# Mutating a minibinder against D-aminoacyl-tRNA deacylase

The target is bacterial D-aminoacyl-tRNA deacylase.

Target sequence: MRAVLQRVTRATCTVEGTITGQTGPGLLILLGVAPTDTPEVACALAGKTAKLRIFNDEAGKMNRSVLDIGGGVLSISQFTLYADTRSGNRPSFIAAAPPDRARELYGAFNEALRAQGLEVSEGVFGAHMVLDLTNDGPVTITLDVP

Starting binder sequence: DEFFEKYPGIDKDAFEKAKKELLSKGYEVKPAVFKSSDYAYLMLLAKDKDSPVFDKAKLFRKKLN

Predicted starting complex, target first:
């Protein structure tokens, strides 16, 4: 399971001109699901995300987690994190989980984040989503849990 | 409780057994519910007393229709 974490001051997901999810200071998460992923992997990744110290303390050092700052999360399903671009200019996504499996583990990941006490907003699985965000730093972290 | 009444196809006995086993090992546990178009889900989350987070899970599901 792969996640791209972006530290944001705000993020918004819009589908067909309607806001479907948003957050203030916290994380925008792009989540990719592999065919072999399990609910245990989803929960492990959610726990690691919740405790990752990428927010600044009073001294300006990255010693705070999203939990520590009481931050929000906008979680977005993004199967294109499993893009294979090695052959031609058209990406392949065969390394990503099938839609039903991806939806299941995306749901598990989001509920595992909520269980930590985080406020989690969602996109619309499989929709054309427009993301608007302010990356704060910038800080972008890639996580991969096998 | 009301989740098992709404979704009687989920194995309540297996869920309660898993919960008791985790509690007996000193884990803090929390249930979470969610659904898709095809399934209702009950997730049993666990936190080791030495962990700051819930980072272990078991998932139970029922196919809808």
């Amino acid at each position: 399971m792969r996640a791209v974490l972006q530290r944001v001051t705000r993020a918004t997901c819009t589908v067909e001109g309607t806001i479907t999810g948003q957050t203030g200071p916290g994380l925008l998460i792009l989540l990719g699901v592999a065919p072999t992923d399990t609910p245990e992997v989803a929960c492990a990744l959610a726990g690691k995300t919740a405790k990752l110290r990428i927010f600044n303390d009073e001294a300006g050092k990255m010693n705070r987690s999203v939990l520590d700052i009481g931050g929000g999360v906008l979680s977005i399903s993004q199967f294109t994190l499993y893009a294979d671009t090695r052959s031609g200019n058209r990406p392949s996504f065969i390394a990503a989980a099938p839609p039903d499996r991806a939806r299941e583990l995306y749901g598990a990941f989001n509920e595992a984040l909520r269980a930590q006490g985080l406020e989690v907003s969602e996109g619309v699985f499989g929709a054309h989503m427009v993301l608007d965000l302010t990356n704060d730093g910038p800080v972008t972290i890639t996580l991969d849990v096998p | 409780d009301e989740f098992f009444e709404k979704y009687p196809g989920i194995d309540k006995d297996a869920f309660e057994k898993a919960k008791k086993e985790l509690l007996s090992k000193g884990y803090e546990v929390k249930p979470a519910v969610f659904k898709s178009s095809d399934y209702a889900y009950l997730m049993l989350l666990a936190k080791d007393k030495d962990s700051p987070v819930f980072d272990k899970a078991k998932l139970f599901r029922k196919k809808l229709n």

None of these binders has been made or tested, so every structure and binding effect described here is a prediction.

## K30Q

Problem: What happens when glutamine replaces K30 in the binder's first strand?

Solution: K30Q is predicted to be harmless. The lysine lies against target A115 and hydrogen-bonds to its backbone, whereas the shorter glutamine only grazes it. Binder F54 gains contact with A115 as other contacts fade, which may compensate. The starting design remains the template, the best design so far.

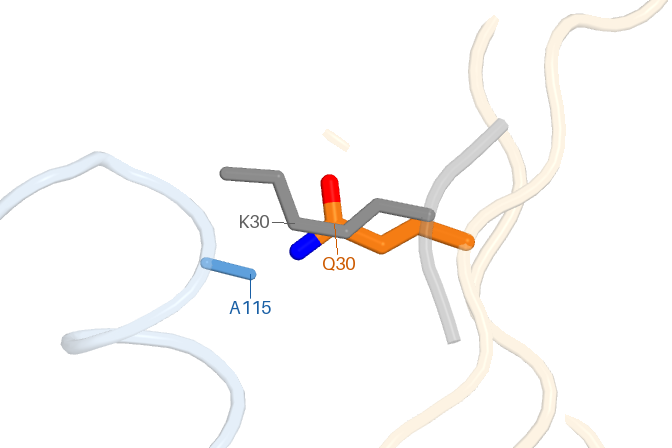
K30Q near target A115, with the old side chain in gray, the new one in orange and target residues in blue. Throughout, dashed lines are the polar contacts of just the one model drawn; the discussion ignores those that don't recur across predictions.

## A57N+R61N

Problem: How does the binder's third strand take A57N+R61N?

Solution: The pair is predicted to be very harmful, leaving no reliable binding pose. In the template, binder A57 rests against target C43 and binder R61 forms a salt bridge with target E104. Asparagine may crowd the first site and lacks the charge for the second, so either mutation could be responsible.

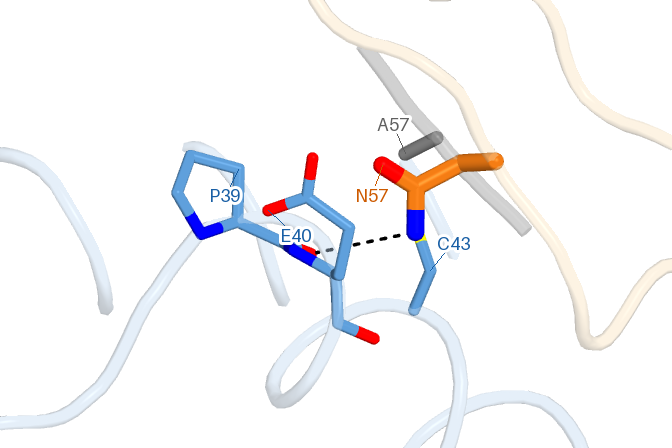
A57N with target P39, E40 and C43.

## D1S

Problem: Does D1S, at the binder's N-terminus, matter?

Solution: D1S is predicted to be helpful, and this variant becomes the template. It removes a negative charge, but neither residue keeps contact with the target, so the interface does not explain the gain.

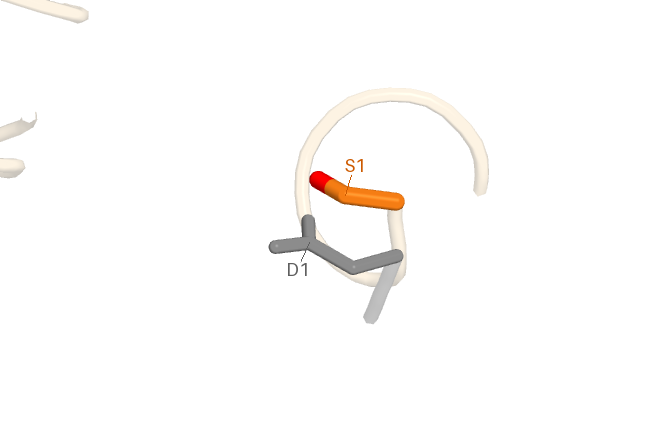
D1S, with no target residue close enough to draw.

## A32D+K58N

Problem: What does A32D+K58N do in the binder's first and third strands?

Solution: The predicted effect is severely harmful, with no convincing placement of the binder. Its A32 only brushes target E111, and its K58 has no lasting target contact. An aspartate beside that glutamate could be repelled, although K58N may also contribute.

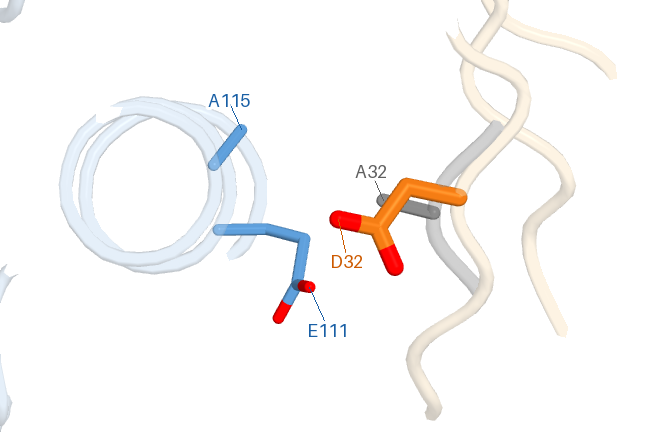
A32D with target E111 and A115.

## F34R+L45K

Problem: Can F34R+L45K put positive charges in the binder's first two strands?

Solution: This variant is predicted to be very harmful, and its pose becomes uncertain. Binder F34 covers target G107, A108 and E111, while binder L45 meets target A112 and A115. Glycine and alanine offer a mostly nonpolar surface, where burying either charge would probably be costly.

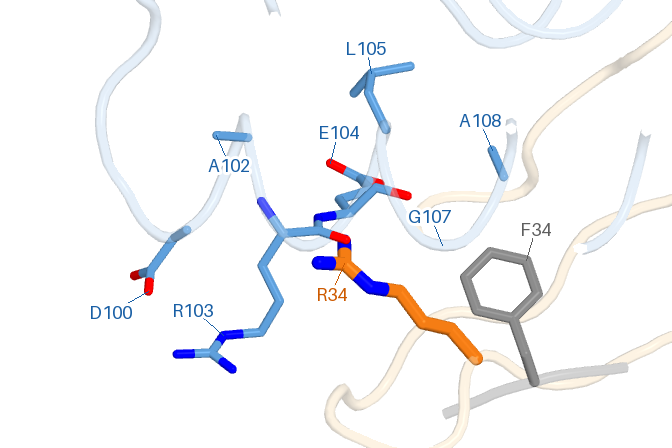
F34R, laid onto the earlier design's pose, with target D100, A102, R103, E104, L105, G107 and A108.

## L23E

Problem: How does L23E in the binder's second helix fare?

Solution: L23E is predicted to be harmless. Neither leucine nor glutamate engages the target, which may be why the new charge is tolerated. With nothing gained, the template keeps L23.

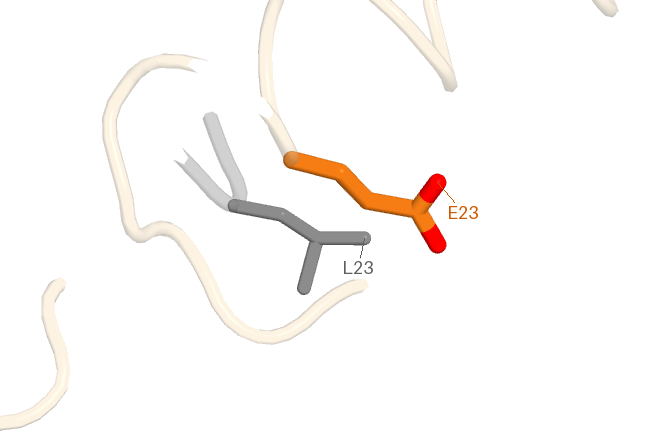
L23E, with no target residue within drawing range.

## F54H

Problem: What follows from F54H, in the loop before the binder's third strand?

Solution: F54H is predicted to be harmful. Phenylalanine nestles against target Q116, with a backbone hydrogen bond between them. Histidine only skims target C43, A44, A115 and Q116, and binder L45 loses contact with A115. The smaller, more polar ring seems to fill this spot less well.

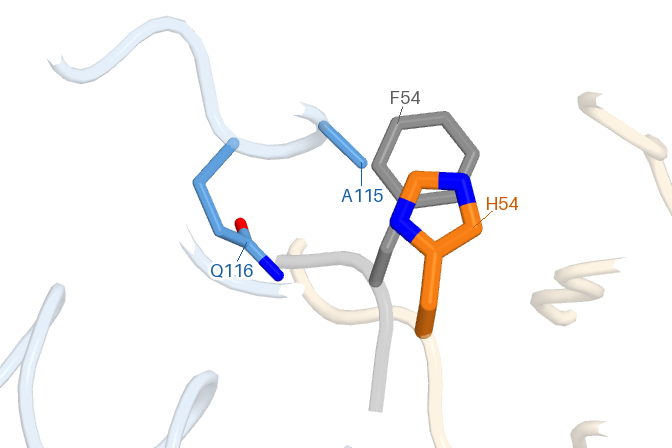
F54H with target A115 and Q116.

## Y41F+F54Y

Problem: What if Y41F+F54Y removes a hydroxyl from the binder's second strand and adds one to the loop?

Solution: The exchange is predicted to be harmful. Binder F41 still leans on target E104, and binder Y54 keeps the packing and backbone hydrogen bond with target Q116. These unchanged contacts leave the decline unexplained.

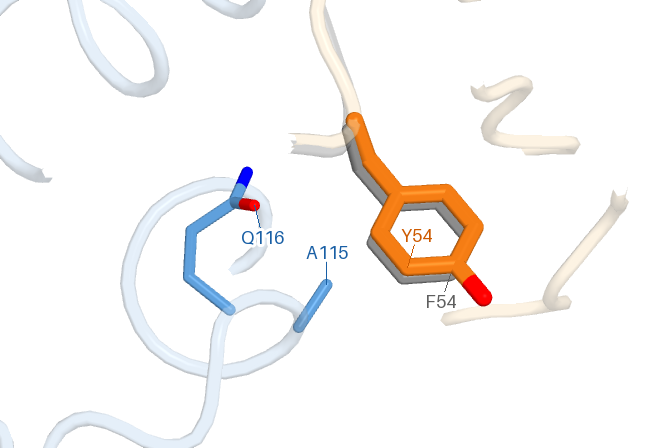
F54Y with target A115 and Q116.

## A57F

Problem: How does the binder's third strand respond to A57F?

Solution: A57F is predicted to be strongly harmful, and no dependable pose emerges. The alanine's methyl group sits against target P39 and C43. A phenyl ring probably cannot fit there without pushing the strand away from the target helix.

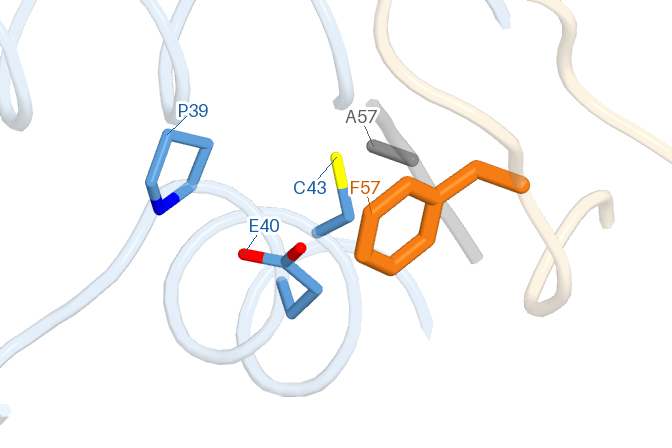
A57F with target P39, E40 and C43.

## A32L

Problem: What does A32L bring to the binder's first strand?

Solution: The prediction is that A32L is harmful. Leucine presses against target E111, which alanine only brushes. Meanwhile, binder K30 loses its hydrogen bond to target A115, and binder L45 leaves target A112 and A115. The added bulk may shift how the sheet sits.

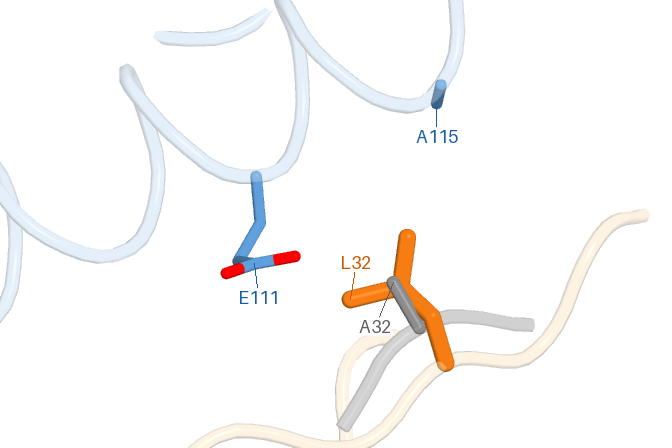
A32L with target E111 and A115.

## F34I+K56E

Problem: What comes of F34I+K56E in the binder's first and third strands?

Solution: Together they are predicted to be very harmful, giving no trustworthy pose. Isoleucine is hydrophobic, but may not replace the flat ring of binder F34 over target G107, A108 and E111. Binder K56 only grazes target C43, yet its charge reversal cannot be ruled out as the cause.

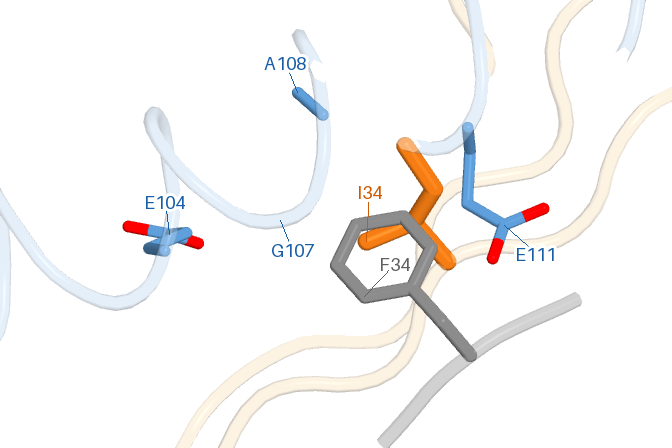
F34I with target E104, G107, A108 and E111.

## A32V+L45A

Problem: How does A32V+L45A fare, enlarging one binder strand residue and shrinking another?

Solution: This combination is predicted to be harmful. Binder V32 makes firmer contact with target E111, but binder A45 no longer reaches target A112 and A115. Losing the leucine's nonpolar bulk is a plausible cause, though this variant does not isolate it.

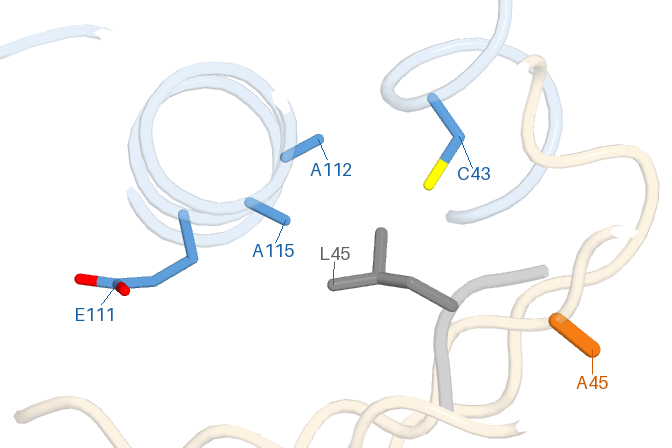
L45A with target C43, E111, A112 and A115.

## F54V+L59Y

Problem: What is the effect of F54V+L59Y in the binder's loop and third strand?

Solution: The variant is predicted to be severely harmful and has no well-defined pose. Binder F54 normally meets target Q116, and binder L59 touches target P39 and E104. Valine could leave a gap at the first site, while tyrosine could overfill the second.

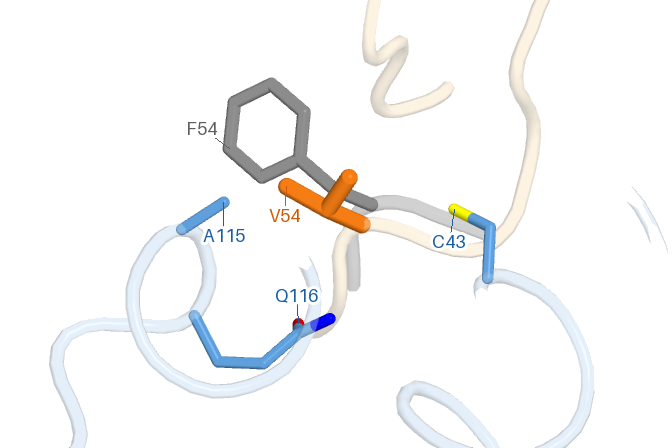
F54V with target C43, A115 and Q116.

## A32V+P52D

Problem: What happens when A32V is paired with the binder loop mutation P52D?

Solution: A32V+P52D is predicted to be helpful, and both mutations enter the template. Binder P52 only skims target K51, whereas D52 forms a salt bridge with it. Binder V32, like the alanine before it, makes slight contact with target E111.

The charge pair is the likeliest source of the gain, although P52D is not tried alone. Binder K30 and L45 lose the same contacts as with A32L, so those losses need not sink a design.

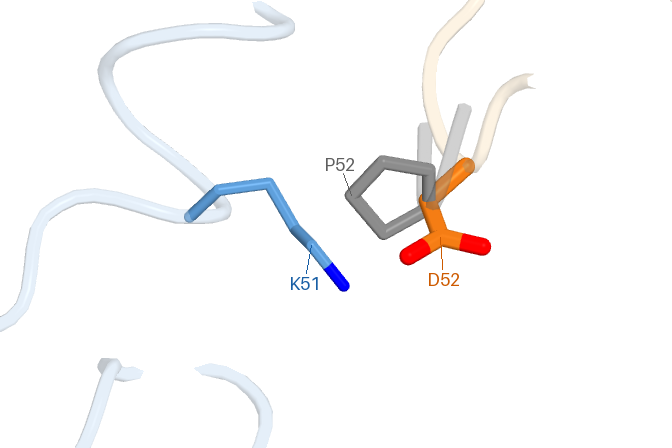
P52D with target K51.

## S36T+F54M

Problem: How do the binder's loops take S36T+F54M?

Solution: The pair is predicted to be harmful. Binder T36 preserves the serine's contact with target R103. Binder F54 now rests on target A115, but methionine gives that up and only brushes target C43, A44 and Q116. A flexible chain may substitute poorly for the ring, though S36T could share the blame.

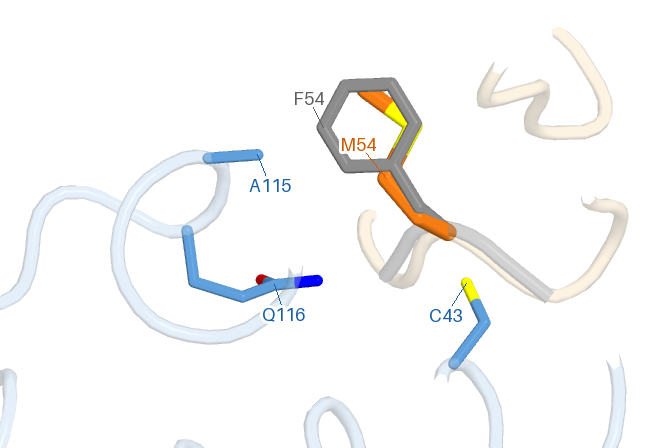
F54M with target C43, A115 and Q116.

## D48P+K62Q

Problem: What does D48P+K62Q do in the binder's second and third strands?

Solution: These mutations are predicted to be helpful and are carried into the template. Neither position holds a target contact before or after, but binder D52 and F54 gain backbone hydrogen bonds with target Q116. Proline restricts the backbone and might steady the nearby loop, although its effect cannot be separated from that of K62Q.

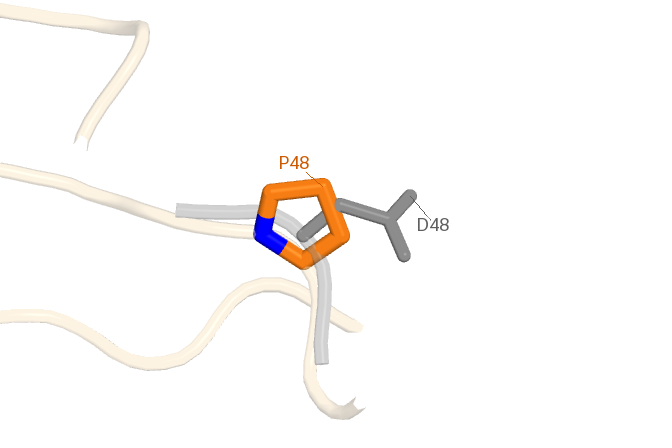
D48P, with no target residue near enough to show.

## S37G

Problem: What does S37G change in the loop between the binder's first two strands?

Solution: S37G is predicted to be harmless, and the template stays as it is. The glycine comes lightly against target R103, which the serine does not engage, while binder S36 loses its contact there. Binder Y41 gains a hydrogen bond to target E104, and binder D38 moves away from the like-charged target D100. These shifts appear to balance out.

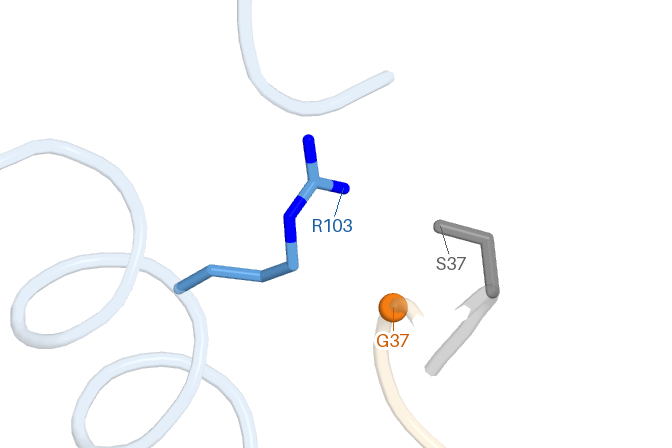
S37G with target R103.

## F15Y+D38K

Problem: How does F15Y+D38K play out in the binder's second helix and that same loop?

Solution: F15Y+D38K is predicted to be harmful. Binder K38 packs against target D100 and turns a like-charge pairing into a salt bridge, while binder Y41 gains a hydrogen bond to target E104. Position 15 stays off the interface. These contacts do not explain the decline; the new hydroxyl might disturb the binder's own fold, but neither mutation is tested alone.

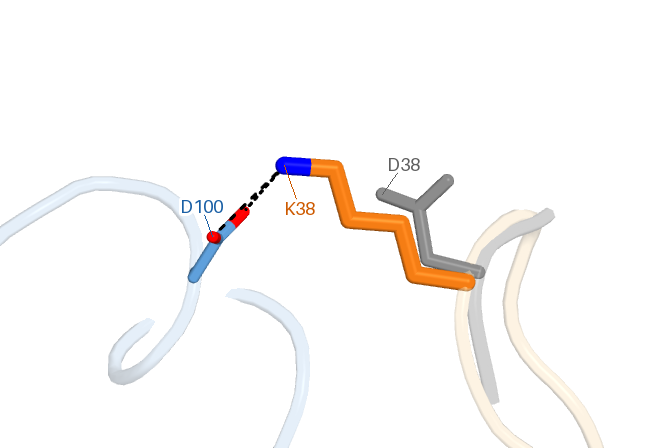
D38K with target D100.

## The final design

The best design carries D1S+A32V+D48P+P52D+K62Q. It is predicted to be a large improvement on the start, with a confidently modelled interface.

Final binder sequence: SEFFEKYPGIDKDAFEKAKKELLSKGYEVKPVVFKSSDYAYLMLLAKPKDSDVFDKAKLFRQKLN

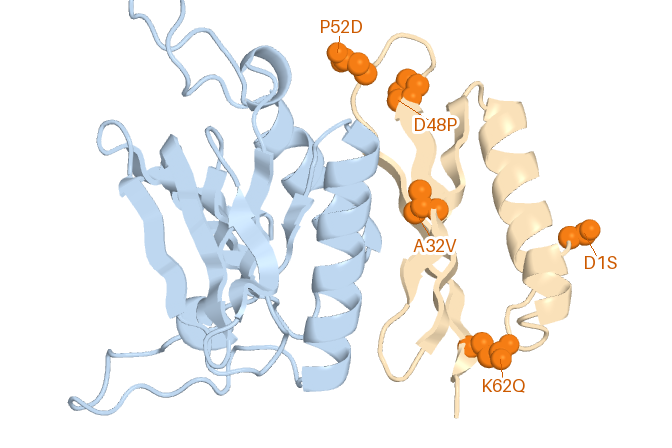
The final complex, with the target in pale blue, the binder in pale orange and the side chains that differ from the start as orange spheres.

## What this target wants

The predictions favor a sheet that lays nonpolar side chains across the target's helices. Binder F34 and M43 cover the patch around target A108 and E111, with F34 also reaching G107. Binder L45 meets target C43, V53 meets target G47 and K51, and L59 meets target P39 and E104. Position 57 appears to need a small residue, with alanine fitting against target P39, E40 and C43. Phenylalanine is preferred at 54, beside target A115, since every variant replacing it fares worse.

Around this core, the predictions favor complementary charges: binder D52 with target K51, and binder R61 with target E104, which binder Y41 also touches. Backbone hydrogen bonds link binder D52 and F54 to target Q116.

They weigh against bulk at binder position 57 and leucine at 32. Charges at 32, 34 or 45 also look risky, though that evidence comes from paired mutations. A new salt bridge does not guarantee better predicted binding, and positions that never touch the target can still improve it.